Biochemist: The target is an SH3 domain-containing protein from Sphingopyxis: MILASFALLLAAQGPAAAPALCPHAVIAGDASGRKTSVYRTPTIAAGKVGKLGRGTPVYVCGSRGDWLWVHFAQGRHACRGTGRGLDARYASTCAKGWVERRRVAVTAR

The starting design is a 63-residue minibinder: SSLSAAERKALRSAKNGGKDSRVLQRIVSRFERRMDRLMESGGSAEELQAIFREYEAFFDENL

Computed backbone of the complex, before any changes:
């Protein structure tokens, strides 16, 4: 009688997919092609921390009303995604700021 | 709330400096770092949204 190791045949339980923390989106801009301002707080009276051209990838990590909190690459601020959203290992290195919701096209997956 | 009484007083005193006062910038930076640390430590989307609800309450109260 041979005791078979059972664990190897049952080890293929895949983890449940975690929800994406910061889904991919893209700066849609406006018809003029002007860059989209990025603000430190969710108000147009706030100081700007950047400007992003149409097509720039962003990672949407939160929202408040008409504002999205995004992470993005800029200059020395490396910011990368996975296939599902922001690579969380880059959270602190990304540039960050508030953009108006209407300036962003969310690429739901 | 994440604001101290001294911070609330400083915000009231700085309202002439507008919405981008130096005290406001420090408070905003604290929320940013807290969210980043949560994400880097493997925090869940639910935990991140809890921090965002605090941040939203701060903006409703002070902006």
């Amino acid at each position: 009688m041979i005791l078979a190791s059972f664990a190897l045949l049952l080890a293929a339980q895949g983890p449940a997919a975690a929800p994406a923390l910061c889904p991919h989106a893209v700066i849609a801009g406006d018809a003029s092609g002007r860059k989209t301002s990025v603000y430190r707080t969710p108000t147009i009276a706030a100081g700007k921390v950047g400007k992003l051209g149409r097509g720039t990838p962003v990672y949407v990590c939160g929202s408040r009303g008409d504002w999205l909190w995004v992470h993005f690459a800029q200059g020395r601020h490396a910011c990368r995604g996975t296939g599902r959203g922001l690579d969380a290992r880059y959270a602190s290195t990304c540039a960050k700021g508030w953009v108006e919701r209407r300036r962003v096209a969310v690429t739901a997956r | 709330s994440s604001l101290s009484a001294a911070e609330r007083k400083a915000l009231r005193s700085a309202k002439n400096g507008g919405k981008d006062s130096r005290v406001l910038q420090r408070i905003v930076s604290r929320f940013e770092r807290r969210m980043d640390r949560l994400m880097e430590s493997g925090g869940s989307a639910e935990e991140l949204q809890a921090i965002f609800r605090e941040y939203e309450a701060f903006f409703d109260e002070n902006l």

How does it sit on the target?

Structural biologist: Nothing here is measured; all structures and effects on binding are computed predictions. The binder mainly uses its second and third helices. On helix 2, E32 and M35 lie against target W69, M39 meets target C61 and A91, and D36 and E40 make polar contacts around target H71, S92 and K96. On helix 3, F52, Y55 and F59 gather around target W98, while E56 and D60 meet target R64. In a binder loop, K19 and D20 reach target T43 and A46.

Biochemist: Does D20->P in that loop improve recognition of the target?

Structural biologist: No, predicted recognition worsens sharply. The aspartate rests against target A46 and hydrogen-bonds to the backbone of target G47. Proline's side chain cannot make that bond, and its ring restricts the loop, which may be why the variant has no reliable placement on the target.

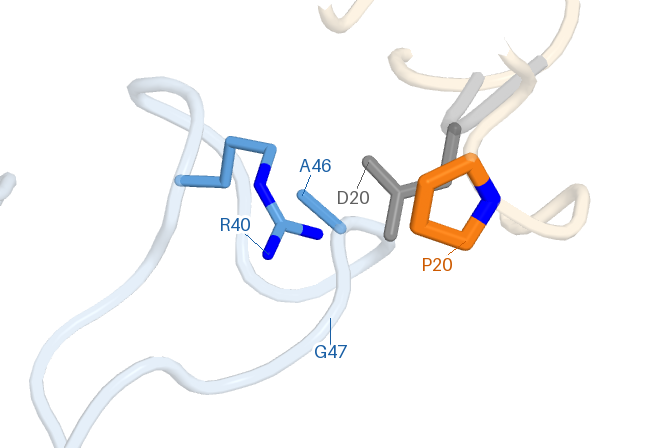
D20->P near target R40, A46 and G47, with the old side chain gray, the new one orange and target residues blue. Dashes in these pictures mark polar contacts in a single prediction; a bond that most other predictions lack is treated as absent in the text.

Biochemist: What would you expect from D36->L?

Structural biologist: Expect much weaker binding. From helix 2, D36 hydrogen-bonds to target H71, forms a salt bridge with target K96 and touches target A91 and S92. With leucine, no dependable complex emerges. It is similar in size but nonpolar, so filling the space is apparently not enough.

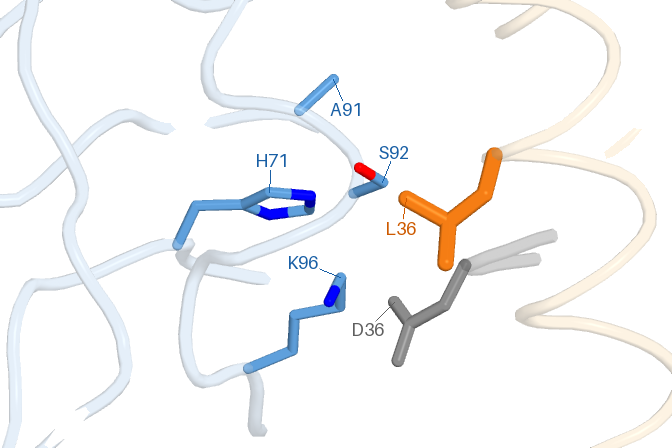
D36->L among target H71, A91, S92 and K96.

Biochemist: Do V28->E and F52->M together make the association less stable?

Structural biologist: Yes, it is predicted to be less stable, and its geometry becomes uncertain. Binder V28 only grazes target R40 and T41, whereas F52 sits against target G62, W69 and W98. Losing an aromatic ring beside those tryptophans could be costly, but the two mutations' effects cannot be separated.

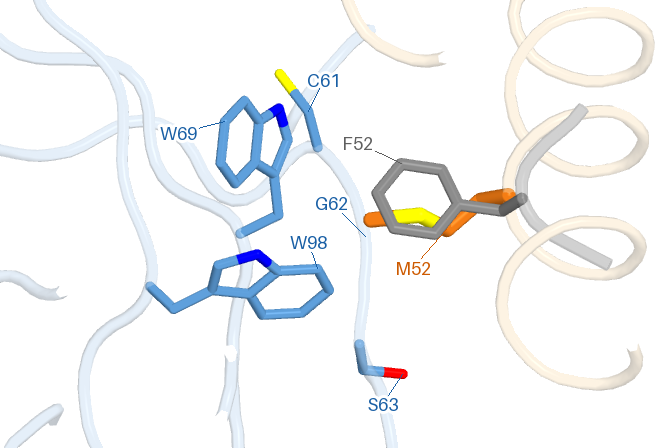
F52->M beside target G62, W69 and W98.

Biochemist: Is G43->F likely to hurt the interaction?

Structural biologist: Yes, the predicted harm is large. This binder loop glycine just brushes target L21, and the variant finds no clear docking position. Glycine allows backbone angles that other residues resist, so phenylalanine may distort the turn between the helices.

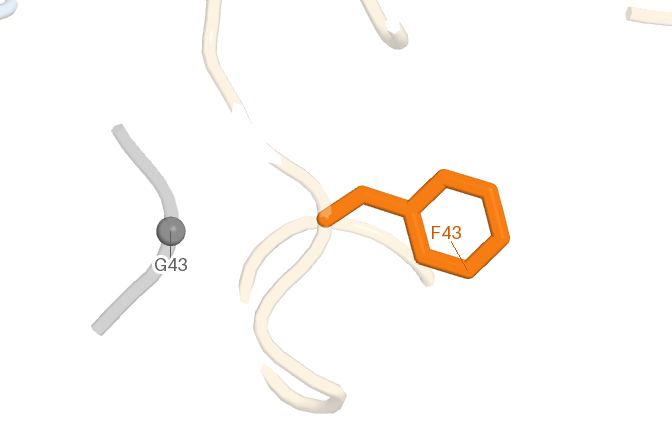
G43->F, with the variant laid onto the earlier design's pose.

Biochemist: If the E32->F variant were built, would it beat the running best?

Structural biologist: Probably not; it is predicted to fall far short. E32 on helix 2 leans on target W69, and although a phenyl ring might seem a good partner for tryptophan, the binding mode becomes unclear. Target R40 is nearby, so the negative charge may matter.

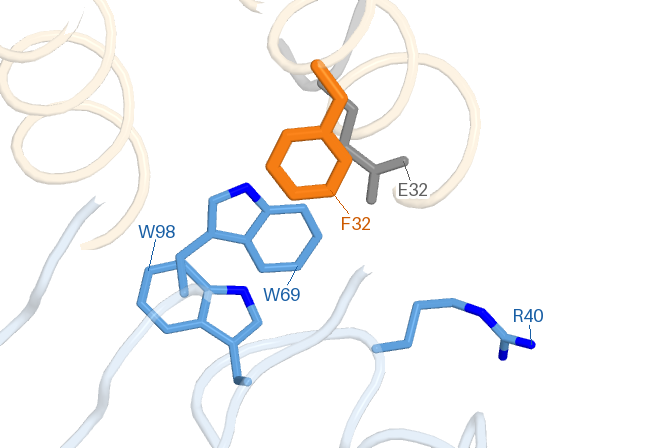
E32->F near target R40, W69 and W98.

Biochemist: Does E32->L give better recognition?

Structural biologist: No, modelled recognition is again far worse, with no trustworthy fit against target W69. Since leucine is smaller than phenylalanine, bulk alone is an unlikely explanation. Both mutations remove the carboxylate.

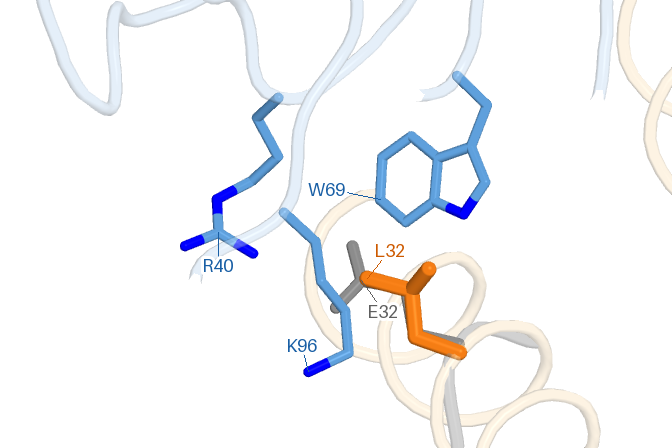
E32->L overlaid on the earlier pose, with target R40, W69 and K96.

Biochemist: What should I expect from S44->F?

Structural biologist: Expect far weaker binding. The serine, in the binder loop before helix 3, has only glancing contact with target L21. Phenylalanine could in principle pack against leucine, but the variant cannot be placed with confidence. So slight a starting contact doesn't explain the loss.

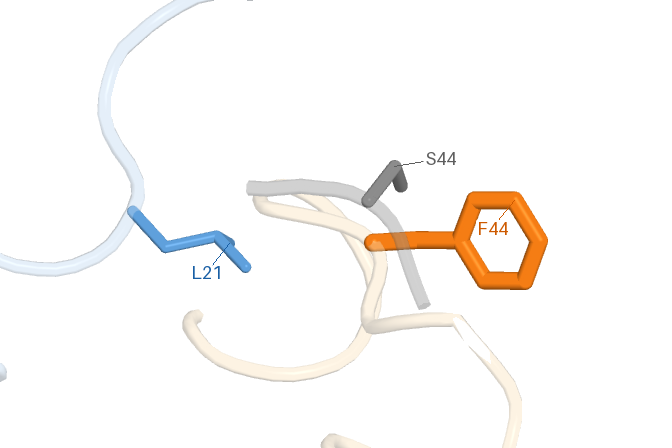
S44->F overlaid on the earlier pose, beside target L21.

Biochemist: Does D20->L with M39->W destabilize the association?

Structural biologist: Yes, severely in the prediction, leaving no well-defined complex. Leucine gives up the binder loop's hydrogen bond to target G47. Tryptophan puts a broad, rigid ring where flexible methionine fits against target C61 and A91. Either change could be responsible.

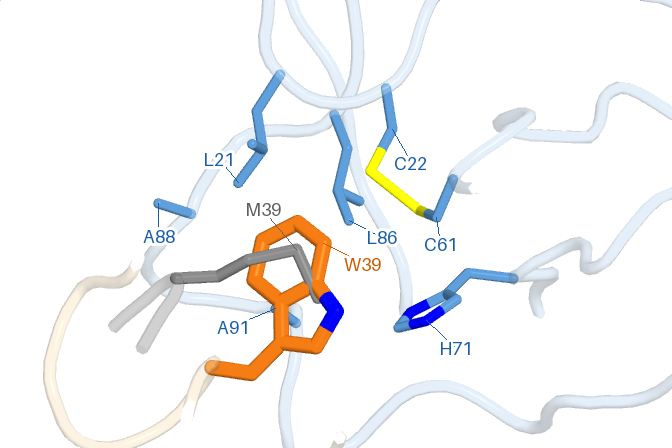
M39->W among target L21, C61, L86 and A91.

Biochemist: Is M35->Y likely to damage the interaction?

Structural biologist: Yes, binding is predicted to weaken. M35 on helix 2 lies against target W69, and with tyrosine the binder's position is in doubt. Methionine can probably bend around the tryptophan in a way that a stiff ring cannot.

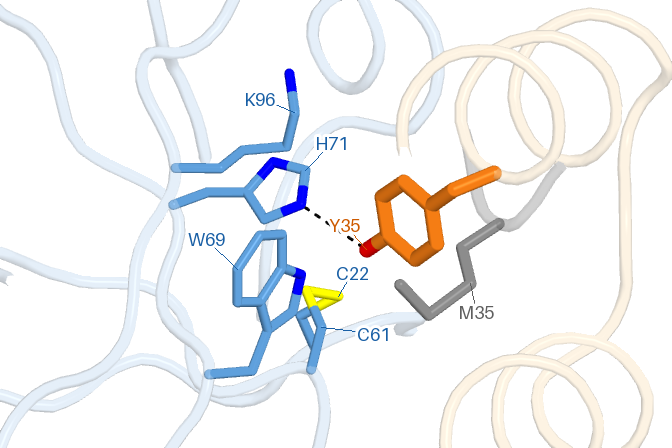
M35->Y near target C61, W69 and H71.

Biochemist: Would a variant with S44->V and Y55->M outdo the running best?

Structural biologist: Probably not; its computed binding falls short. Valine skims target L21 as serine does, and methionine keeps helix 3 in touch with target W98. Over on helix 2, however, D36 and E40 lose contact with target A91, and E40 loses its hydrogen bond to the backbone of target S92. One or both mutations may shift how the binder sits.

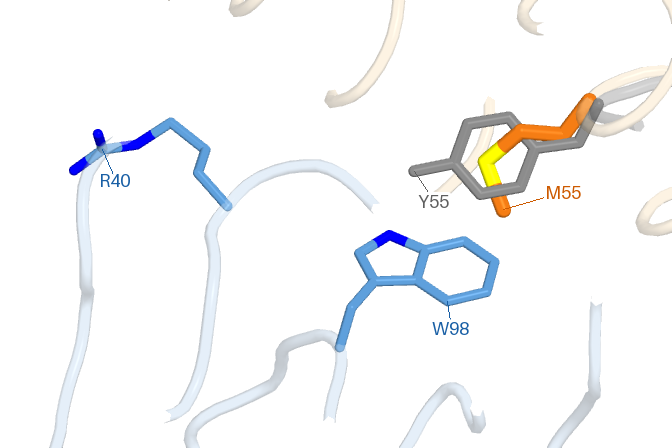
Y55->M with target R40 and W98.

Biochemist: Do E56->Q and D60->Y improve recognition?

Structural biologist: No, predicted recognition is much poorer, with no settled arrangement. On helix 3, E56 lies along target R64 and D60 forms a salt bridge with it. The pair removes both negative charges beside that arginine, a plausible cause, though neither mutation is tried alone.

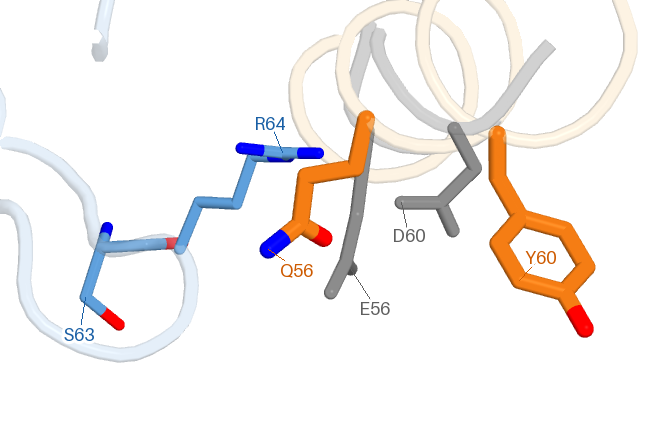
E56->Q and D60->Y overlaid on the earlier pose, near target S63 and R64.

Biochemist: What would you expect from D20->P combined with F59->L?

Structural biologist: Expect much stronger binding; this variant replaces the start as the running best, and both mutations carry forward. On helix 3, leucine keeps phenylalanine's contacts with target P42, R64 and W98 but lets go of target T41. Proline loses target A46 and G47 and has no lasting partner, while binder S29 gains a hydrogen bond to target R40.

Because D20->P alone does so badly, F59->L makes the difference when proline is present, perhaps because a smaller side chain lets the helices seat better. How it would fare without the proline is unknown.

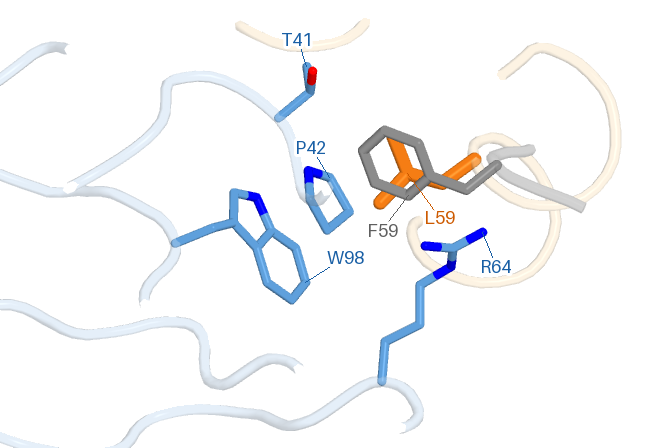
F59->L among target T41, P42, R64 and W98.

Biochemist: On that background, do D36->E and L63->Y make the association less stable?

Structural biologist: Yes, far less stable as modelled, and the docking becomes unreliable. Glutamate keeps the charge, but its extra length may spoil the fit to target H71 and K96. Tyrosine may also crowd target T41 and P42, where the binder's terminal leucine rests. Neither can be singled out.

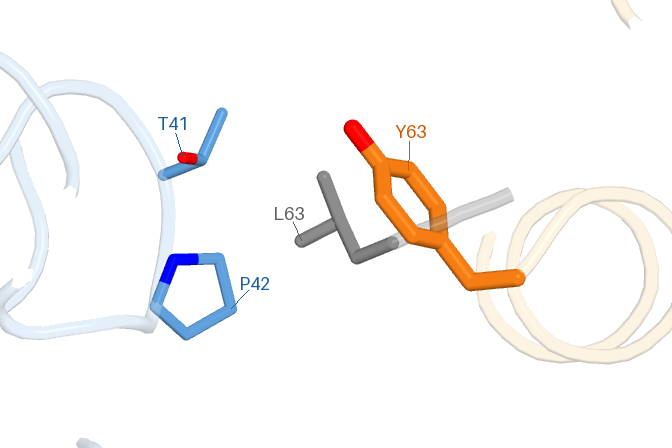
L63->Y overlaid on the earlier pose, beside target T41 and P42.

Biochemist: Is L48->W likely to hurt?

Structural biologist: Yes, predicted binding drops steeply. L48 on helix 3 makes a hydrophobic contact with target L21, and the variant has no convincing bound position. Tryptophan is hydrophobic too, so its size or shape is the likelier problem.

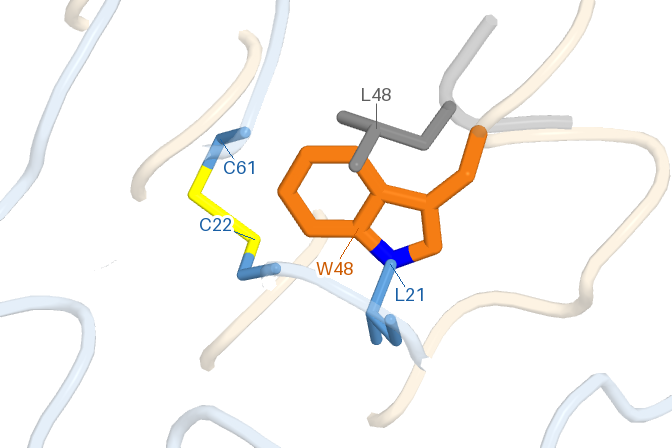
L48->W near target L21, C22 and C61.

Biochemist: Assuming L59->E were built, would it beat the running best?

Structural biologist: Probably not; it is computed to fall far behind, with its placement unresolved. The leucine nestles against target P42, R64 and W98. Glutamate might pair with the arginine, but it would put a charge against the proline and tryptophan rings, which seem to need a nonpolar partner.

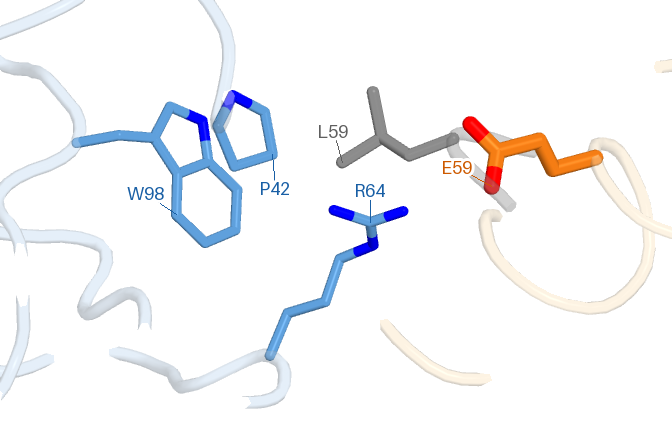
L59->E overlaid on the earlier pose, with target P42, R64 and W98.

Biochemist: Does M35->Y with D36->G confer better recognition?

Structural biologist: No, recognition is predicted to worsen greatly, and no clear interface forms. Glycine has no side chain to reach target H71 or K96, and tyrosine beside target W69 is already unfavorable in the starting design. Both may contribute.

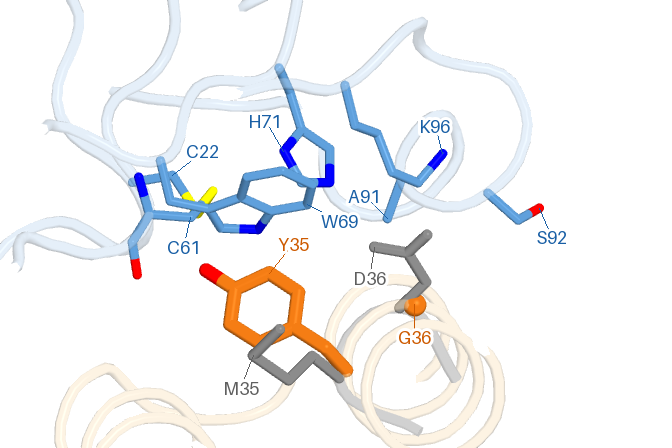
M35->Y and D36->G overlaid on the earlier pose, near target W69, H71 and K96.

Biochemist: What would you expect if E32->A were applied?

Structural biologist: Expect much weaker binding, with the binder's orientation uncertain. Alanine removes the charge and most of the side chain that lies against target W69. With small, branched and aromatic nonpolar replacements all doing poorly, the likely lesson is that this spot near target R40 favors an acid.

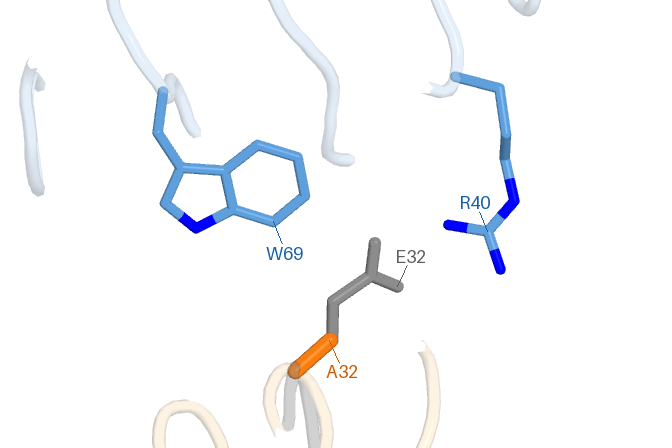
E32->A overlaid on the earlier pose, beside target R40 and W69.

Biochemist: Does Q25->L make the association less stable?

Structural biologist: No, it is predicted to become more stable, so the mutation joins the running best. In this background, both glutamine and leucine on helix 2 only brush target R40 and T41. The gain appears at binder P20, which now settles against target T41 and A46. Leucine may help position that loop, though its own contacts don't explain the improvement.

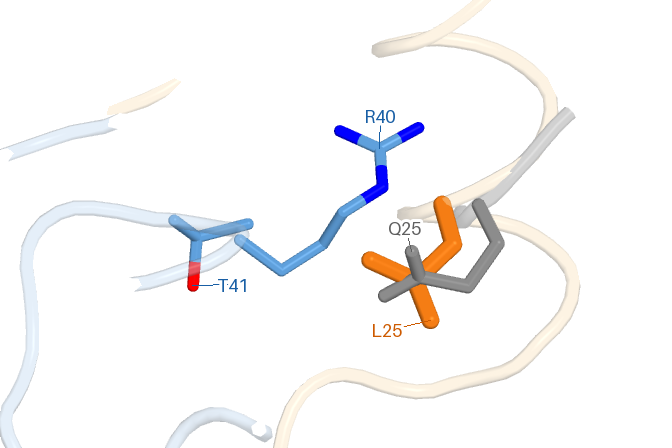
Q25->L next to target R40 and T41.

Biochemist: Is S29->D likely to harm the interaction?

Structural biologist: No, predicted binding stays about the same, and the running best keeps serine. On helix 2, its hydrogen bond to target R40 becomes a salt bridge with aspartate. The added attraction may be offset by the cost of pulling water away from the charges.

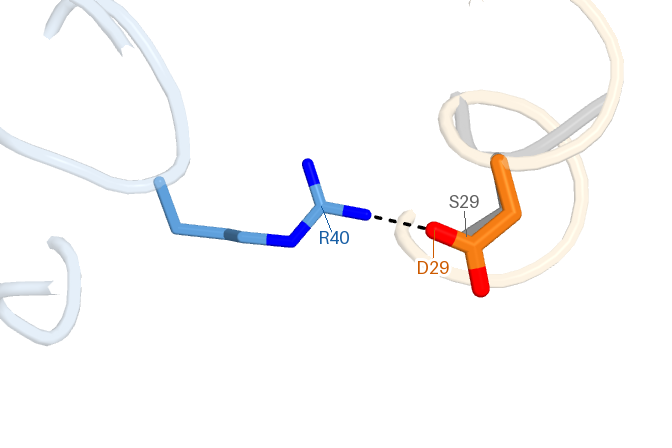
S29->D beside target R40.

Biochemist: Which design is best overall?

Structural biologist: The one carrying D20->P, Q25->L and F59->L: SSLSAAERKALRSAKNGGKPSRVLLRIVSRFERRMDRLMESGGSAEELQAIFREYEAFLDENL

It is predicted to bind far better than the start, and its interface is modelled with confidence.

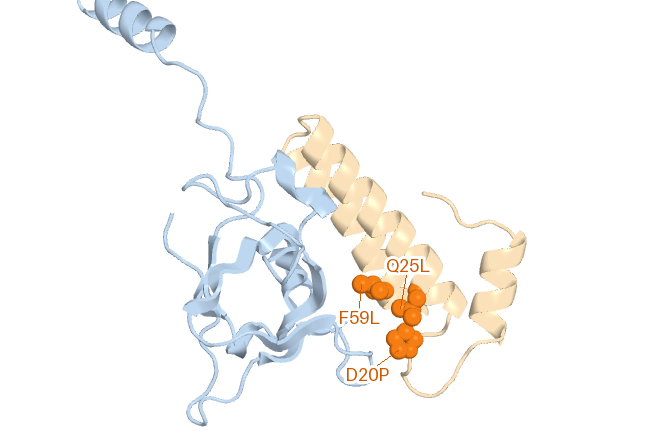
The whole final complex, with the target pale blue, the binder pale orange and the side chains changed by D20->P, Q25->L and F59->L as orange spheres.

Biochemist: So what does this target want from a binder?

Structural biologist: The predictions favor a hydrophobic face over target W69 and W98, supplied by binder M35, F52, Y55 and L59, with Y55 also hydrogen-bonding to W98. Binder M39 and L48 extend that face to target L21, and binder L63 covers target T41 to T43. Leucine is favored at binder positions 25 and 59 alongside P20, but that proline does poorly with F59.

They also favor acids facing the target's basic and polar groups. In the final design, binder E32 pairs with target R40, D36 with target H71 and K96, E40 with target S92, and D60 with target R64. At binder position 29, a neutral hydrogen bond is enough.

The predictions argue against nonpolar replacements at binder positions 32 and 36, a negative charge at 59, and large aromatic rings at 35, 43, 44 and 48. The case for keeping binder M39, F52, Y55, E56, D60 and L63 is less direct, since it rests on their contacts and on paired mutations.